# Redesigning a nanobody against a four helix bundle protein

The target is a four helix bundle protein from Bacteroidota, possibly one domain of a longer chain: MAKLRDIKNEVNYLIYEVISDCNTFMSIHPDKKDKAVKLVEEAVKLRNNLIQKINHPTETSSKYFKDLRTDLINGADKIFEKLRKLIK

The starting nanobody, numbered sequentially along the chain: QVKLEESGGGLVQAGGSLRLSCAASGSTSSILKTGWFRQAPGKEREFVADIGSTRGMTYYADSVKGRFTIYRDNYKNTVYLQMNSLKPEDTAVYYCNALLFEDFQDYWGQGTQVTVSS

Computed backbone of the complex, before any changes:
């Protein structure tokens, strides 16, 4: 059973890993820095949106927070996939 | 706070292989990613490879891509760097590095010497 603190930690942990990967990419491929910066911006927007929903929930159901975890995973995976394509 | 212990360095002939290990202890659940840097005498420390904690995405410097493989054993809290087709240019002290989530700071091992003879 997850608590609000645990959900916030899950969001921040995954998003910070995305941002860290973008930073590593920029250090290796400085010629593609602009594309990686846009991915960092996407990650920050996703993080802020999810944190706002956790802090101001419209429901108290377990489904609400399950859906937030799904949104986190799907959103982060889209950014990871975009970053993976830049590496190719 | 984490402690990183490298092992597996040594002397090897060009074309040979070595596997480096980085065992982590302490606040290991806080690790965002673990990786390797190297420093040759008279040169700046350079990135070699790293691996992320949640999705296992890997990144390699161009100079080692295709020859080195980073991977993780979560059960042992250990990250490995398999180094194949070694060249004299790979000679360096290899440092394990971990980035922690809770303070967003890098932690470093003491390094292990890799020497590739021609």
């Amino acid at each position: 059973m997850a608590k609000l603190r645990d959900i916030k930690n899950e969001v921040n942990y995954l998003i910070y890993e995305v941002i860290s990967d973008c930073n590593t990419f920029m250090s290796i491929h400085p010629d593609k820095k602009d594309k990686a910066v846009k991915l960092v911006e996407e990650a920050v927007k996703l993080r802020n949106n999810l944190i706002q929903k956790i802090n101001h929930p419209t429901e108290t159901s377990s489904k609400y927070f399950k859906d937030l975890r799904t949104d986190l995973i799907n959103g982060a995976d889209k950014i990871f996939e975009k970053l993976r394509k830049l590496i190719k | 706070q984490v402690k990183l212990e490298e092992s597996g360095g040594g002397l090897v002939q060009a074309g040979g292989s070595l596997r480096l290990s980085c065992a982590a202890s302490g606040s290991t659940s806080s690790i965002l990613k673990t990786g390797w840097f190297r420093q040759a005498p008279g040169k700046e420390r350079e990135f070699v490879a790293d691996i992320g904690s949640t999705r296992g995405m890997t990144y390699y410097a161009d100079s080692v891509k295709g020859r080195f493989t980073i991977y993780r054993d979560n059960y042992k809290n250990t990250v490995y760097l398999q180094m194949n087709s070694l060249k004299p240019e790979d000679t360096a002290v290899y440092y394990c590095n971990a980035l922690l989530f809770e303070d967003f700071q890098d932690y470093w091992g003491q390094g292990t010497q890799v020497t590739v003879s021609s």

Every structure here is modelled, and every verdict on binding comes from how a structure prediction model scores the variant's interface, not from a laboratory measurement.

## 1. I31->T + F101->I

What happens when two greasy residues, one in CDR1 and one in CDR3, are replaced together? In the starting design, which serves as the first template, I31 makes a backbone hydrogen bond to the target's Y13, and F101 rests against the target's N12, Y13 and Y16.

The design scores far below the template, which stays as it is. Neither new residue is placed with confidence, so there are no contacts to compare. Losing the aromatic ring at 101 may matter, but the pair cannot be separated here.

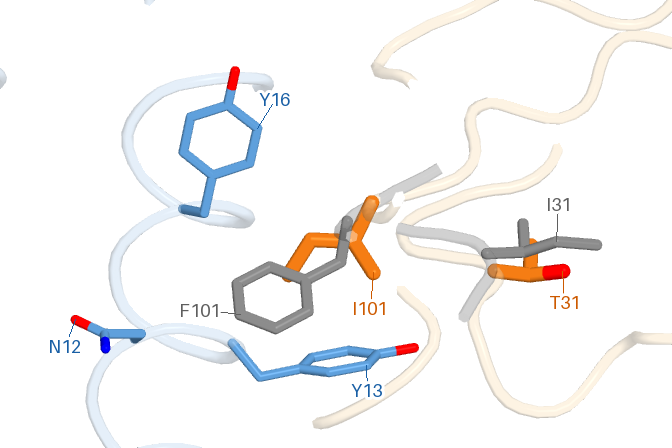
Close-up of I31->T and F101->I, with the old side chains in gray, the new ones in orange and the target's N12, Y13 and Y16 in blue. The close-ups each come from a single predicted structure, whose polar contacts are dashed; a bond that most other predictions lack is treated as absent in the text.

## 2. R55->I

Does position 55 in CDR2 need its charge? The template's R55 forms a salt bridge with the target's D77 and also lies against F80.

Predicted binding is reduced, and the template is kept. I55 still touches F80, but the salt bridge is gone. Elsewhere, K33 loses its packing against S20, and T54 loses its packing against Y13 and E17. The likely reason is charge: isoleucine can meet F80 but has nothing to offer an acid.

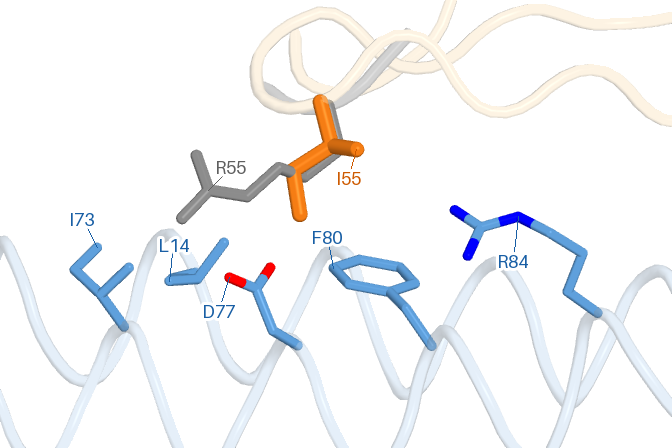
Close-up of R55->I beside the target's L14, I73, D77, F80 and R84.

## 3. G52->R + R55->Y + F104->L

Can three replacements across CDR2 and CDR3 work together? In the template, G52 only grazes the target's E17, R55 pairs with D77 and covers F80, and F104 sits against Y16.

The predicted effect is strongly negative, and the design is dropped. None of the three new side chains has a reliable position. Tyrosine cannot replace arginine's charge opposite D77, which may contribute, but the blame cannot be divided among the three.

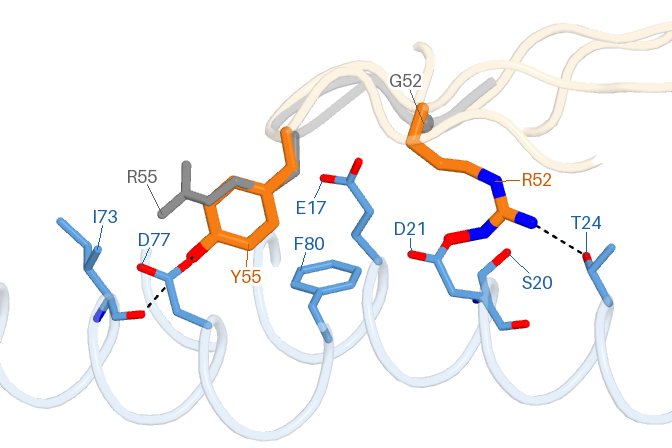
Close-up of G52->R and R55->Y near the target's E17, S20, D21, T24, I73, D77 and F80.

## 4. L32->F

Would an aromatic ring suit position 32 in CDR1? The template's L32 nestles against the target's Y13, Y16 and E17.

The design scores below the template, so L32 remains. Yet F32 keeps all three contacts and adds S20, while the binder's K33 gains a salt bridge with D21. The contact list therefore does not explain the drop; the larger ring may simply fit less well.

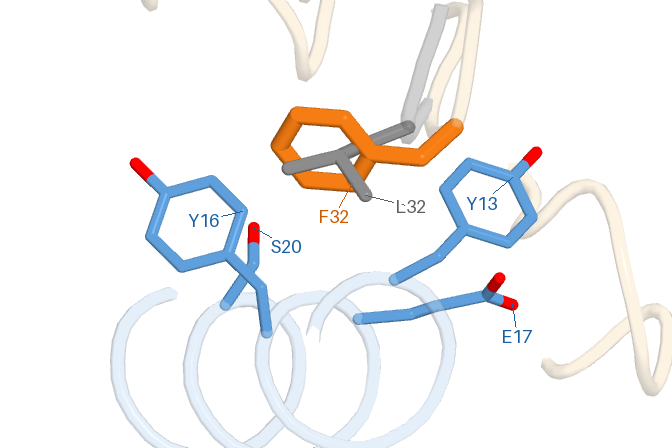
Close-up of L32->F against the target's Y13, Y16, E17 and S20.

## 5. T54->D

How does a negative charge fare at position 54 in CDR2? The template's T54 touches the target's Y13, L14 and E17, and hydrogen-bonds to E17 through both its backbone and its side chain.

This replacement is predicted to destabilize the complex, and the template does not change. The model gives D54 no dependable placement. Charge is the probable problem, since aspartate would bring a second acid up to E17.

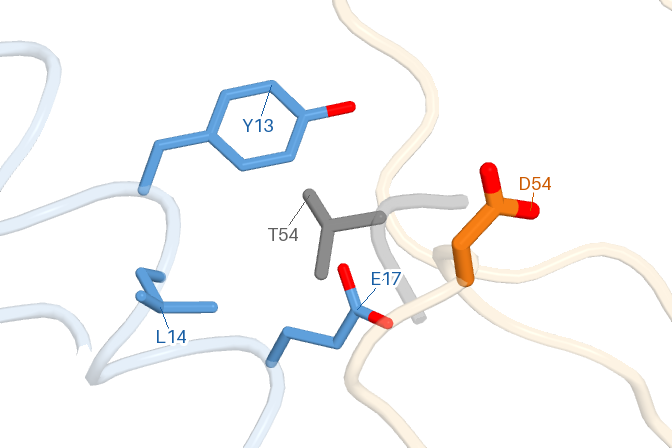
Close-up of T54->D, laid onto the earlier design's pose, with the target's Y13, L14 and E17.

## 6. T54->V

And if position 54 keeps roughly its size but loses its hydroxyl? The starting point is the same T54, held to E17 by backbone and side chain and resting on Y13 and L14.

Predicted affinity is lower, and T54 stays in the template. V54 retains Y13, L14 and the backbone hydrogen bond, but not the side-chain bond or the packing against E17. S53 also loses its backbone bond to E17, while K33 gains a salt bridge with D21 and R55 reaches L14. Valine is nonpolar, so it probably leaves E17 poorly satisfied.

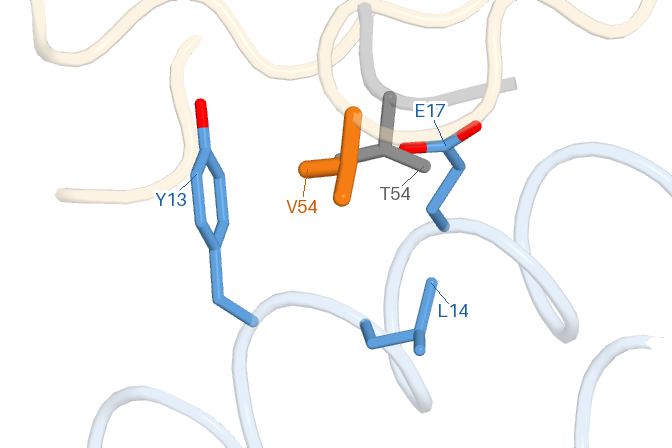
Close-up of T54->V with the target's Y13, L14 and E17.

## 7. L99->K

What does a positive charge do at position 99 in CDR3? The template's L99 has only slight contact with the target's S20.

Predicted binding is essentially unchanged, and the template is retained. K99 has the same slight contact. K33 gains a salt bridge with D21, while T54 loses its packing against L14. With so little contact before or after, a small effect is unsurprising.

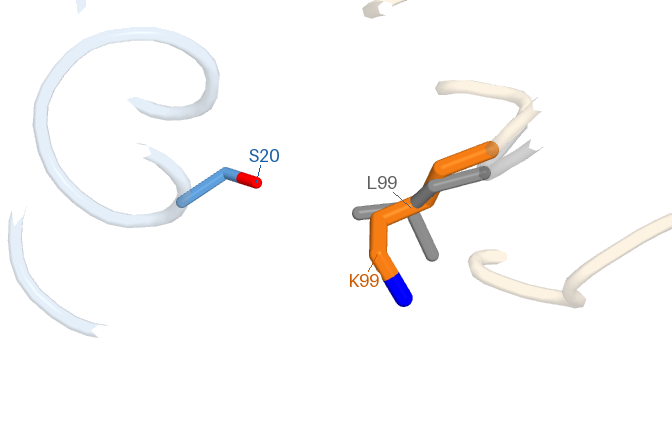
Close-up of L99->K near the target's S20.

## 8. G52->K

Can G52 in CDR2 carry a long, positively charged side chain when nothing else changes? In the template this glycine makes only marginal contact with the target's E17.

The design scores far below the template and is not carried forward. K52 has no trustworthy pose. A lysine near an acid might sound attractive, so size is the likelier obstacle: glycine has no side chain, and there may be no room for a long one.

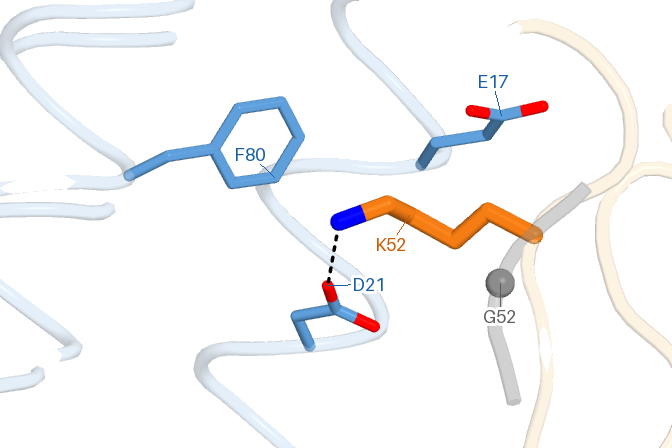
Close-up of G52->K near the target's E17, D21 and F80.

## 9. L32->P

Could proline stand in for L32 in CDR1? The template's leucine covers parts of the target's Y13, Y16 and E17.

Predicted affinity is lower, so leucine stays. P32 has no lasting contact with the target. I31 loses its backbone hydrogen bond to Y13, and K33 loses its hydrogen bonds to S20. There are gains too: K33 pairs with D21, S53 hydrogen-bonds to E17 and R55 touches L14. They do not make up the difference, perhaps because proline offers less greasy surface than leucine.

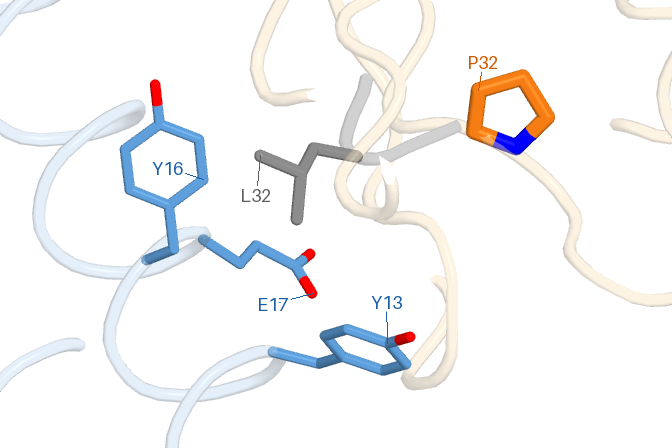
Close-up of L32->P with the target's Y13, Y16 and E17.

## 10. K33->Y + R55->F

Can two aromatic residues take over from two basic ones? In the template, K33 in CDR1 packs against the target's S20 and uses its side chain to hydrogen-bond to S20's backbone and to the side chains of S20 and T24. R55 in CDR2 pairs with D77 and lies on F80.

The pair is predicted to destabilize the complex severely, and the template stands. Neither ring is positioned with confidence. Both replacements remove a positive charge from a site containing D21 and D77, a plausible cause, though their shares remain unknown.

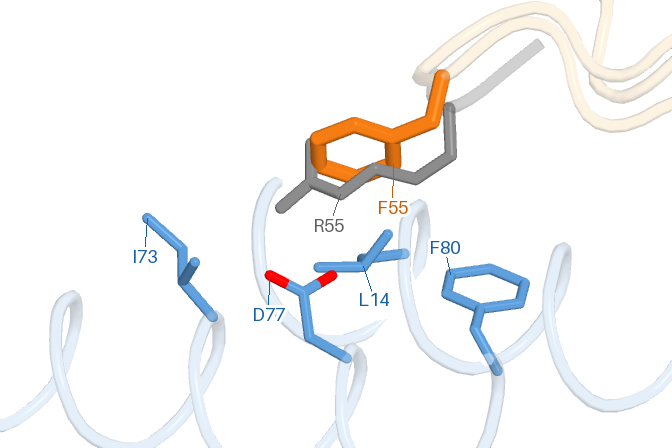
Close-up of R55->F, laid onto the earlier design's pose, with the target's L14, I73, D77 and F80.

## 11. F101->V

How much of F101's ring in CDR3 is needed? The template's phenylalanine spans the target's N12, Y13 and Y16.

Predicted binding is reduced, and F101 is kept. V101 reaches only Y13. K33 picks up a salt bridge with D21 but loses its hydrogen bond to S20's backbone. Valine is probably too small to cover the same surface.

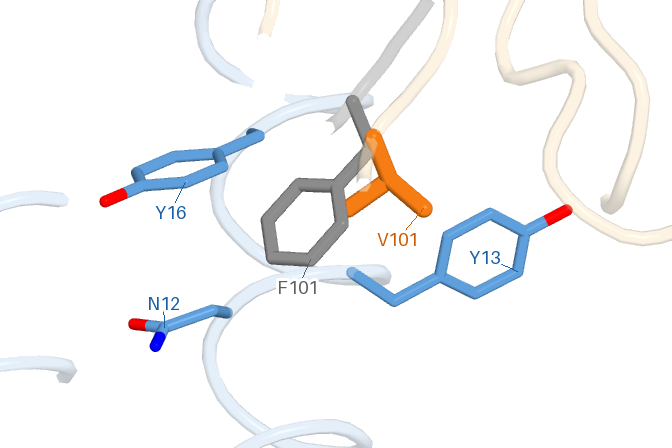
Close-up of F101->V with the target's N12, Y13 and Y16.

## 12. R55->N + F104->W

Will a smaller polar residue in CDR2 and a larger aromatic one in CDR3 do? R55 supplies the template's salt bridge with the target's D77 and its contact with F80, while F104 sits against Y16.

The predicted effect is heavily negative, leaving the template unaltered. Neither N55 nor W104 has a settled position. Asparagine is polar but uncharged, so it cannot restore the salt bridge; what W104 contributes is unclear.

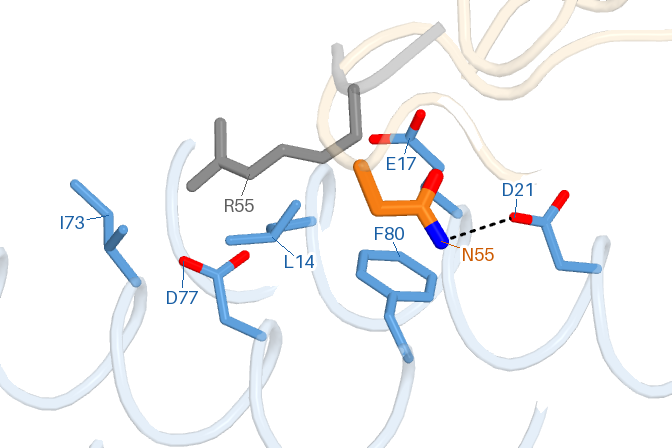
Close-up of R55->N near the target's L14, E17, D21, I73, D77 and F80.

## 13. G52->Y + R55->V

What if CDR2 gains a ring at 52 and loses its charge at 55? The template's G52 brushes E17 on the target, and R55 engages D77 and F80.

The design scores far below the template and is set aside. Both new residues lack a confident pose. Added bulk at 52 and lost charge at 55 are both plausible causes, and this design cannot tell them apart.

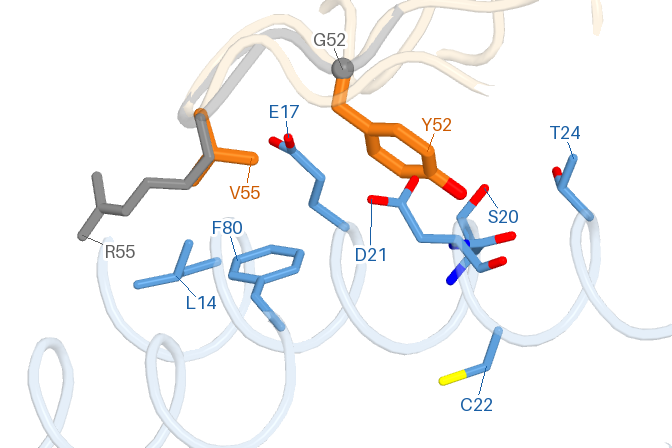
Close-up of G52->Y and R55->V, laid onto the earlier design's pose, with the target's L14, E17, S20, D21, C22, T24 and F80.

## 14. S29->D + T58->K + Q105->K

Can charged residues at the edge of the interface matter? In the template, S29 in CDR1 comes only marginally near the target's Y13, while T58 in CDR2 and Q105 in CDR3 have no lasting contact with the target.

Predicted binding is improved, and all three replacements enter the template. The new residues touch the target no more than the old ones did, so the contacts do not explain the gain, nor show which replacement matters.

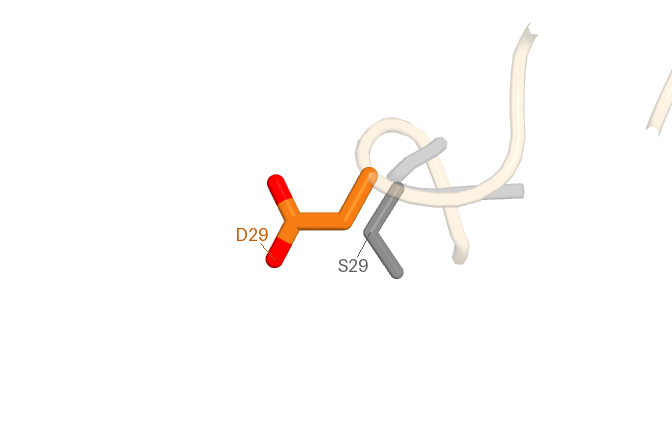
Close-up of S29->D, with no target residue close enough to be drawn.

## 15. D29->Q + Y59->L

What follows when the new D29 gives up its charge and Y59 in CDR2 its ring and hydroxyl? D29 has only slight contact with the target's Y13. Y59 hydrogen-bonds to D21 and packs against D21, T24 and I87.

Predicted affinity is much higher, and both replacements join the template. Q29 still has only slight contact with Y13. L59 gives up the hydrogen bond but touches D21, T24, F25 and I87. R55 gains a backbone hydrogen bond to E17 and M57 now meets D21, though T54 loses L14 and D50 comes close to D21, a like charge. Leucine's greasy side chain probably suits F25 and I87, but the gain belongs to the pair.

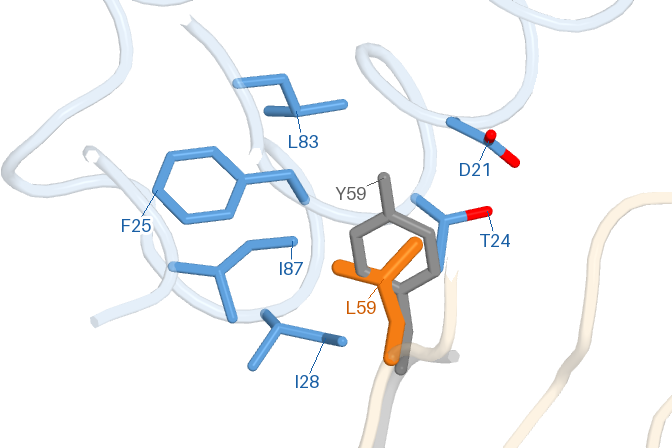
Close-up of Y59->L with the target's D21, T24, F25, I28, L83 and I87.

## 16. M57->I

Does a more compact greasy residue work at position 57 in CDR2? The template's M57 lies against the target's D21, F80, L83, R84 and I87.

The design scores above the template and replaces it. I57 keeps D21, F80 and R84 but gives up L83 and I87. R55 adds a backbone hydrogen bond to R84, and D50 no longer crowds D21. Relief of that like-charge contact may help explain why fewer contacts at 57 come with a better score.

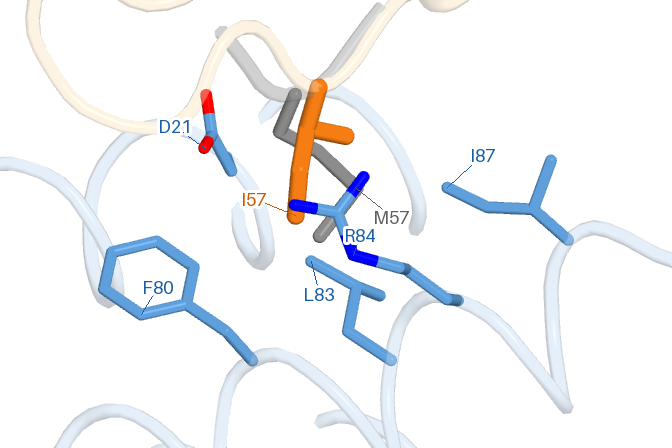
Close-up of M57->I with the target's D21, F80, L83, R84 and I87.

## The best design

The overall best is this last template, predicted to bind far better than the starting nanobody. It carries S29->Q, M57->I, T58->K, Y59->L and Q105->K: QVKLEESGGGLVQAGGSLRLSCAASGSTQSILKTGWFRQAPGKEREFVADIGSTRGIKLYADSVKGRFTIYRDNYKNTVYLQMNSLKPEDTAVYYCNALLFEDFKDYWGQGTQVTVSS

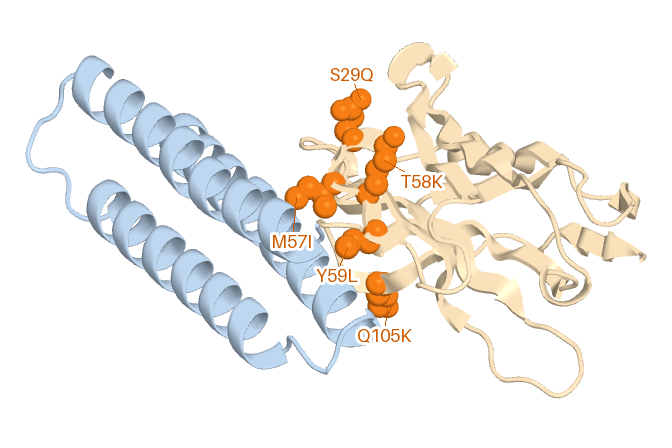
The whole final complex, with the target in pale blue, the binder in pale orange and the side chains that differ from the start as orange spheres.

## What this target wants from a binder

The predictions favor a binder that matches a helical surface of mixed character, with greasy and aromatic patches set among acids.

Against Y13 and Y16, they favor leucine at 32, where both phenylalanine and proline score lower, and phenylalanine at 101, where valine alone falls short. F104 also meets Y16, but its replacements were only tried alongside others, so its importance remains open.

Near the acids, they favor arginine at 55, facing D77 and F80. Isoleucine alone scores lower there, and every other replacement tried, always in company, also lacks the charge and fares badly. Threonine suits 54, beside E17: aspartate adds a like charge, and valine loses the side-chain hydrogen bond. K33 bonds to S20 and T24, but it was replaced only together with R55, so its own weight is unproven. A salt bridge from K33 to D21 appears in several variants, none of which scores better than its template.

Around F25, F80 and I87, compact greasy residues look favorable: isoleucine at 57 on its own evidence, leucine at 59 with the caveat that it arrived with Q29.

The clearest thing to avoid is bulk at G52. Lysine alone is strongly unfavorable, and arginine and tyrosine fail in combinations. Finally, residues with little or no contact can still matter: the replacements at 29, 58 and 105 improve the prediction together, for reasons the contacts do not reveal.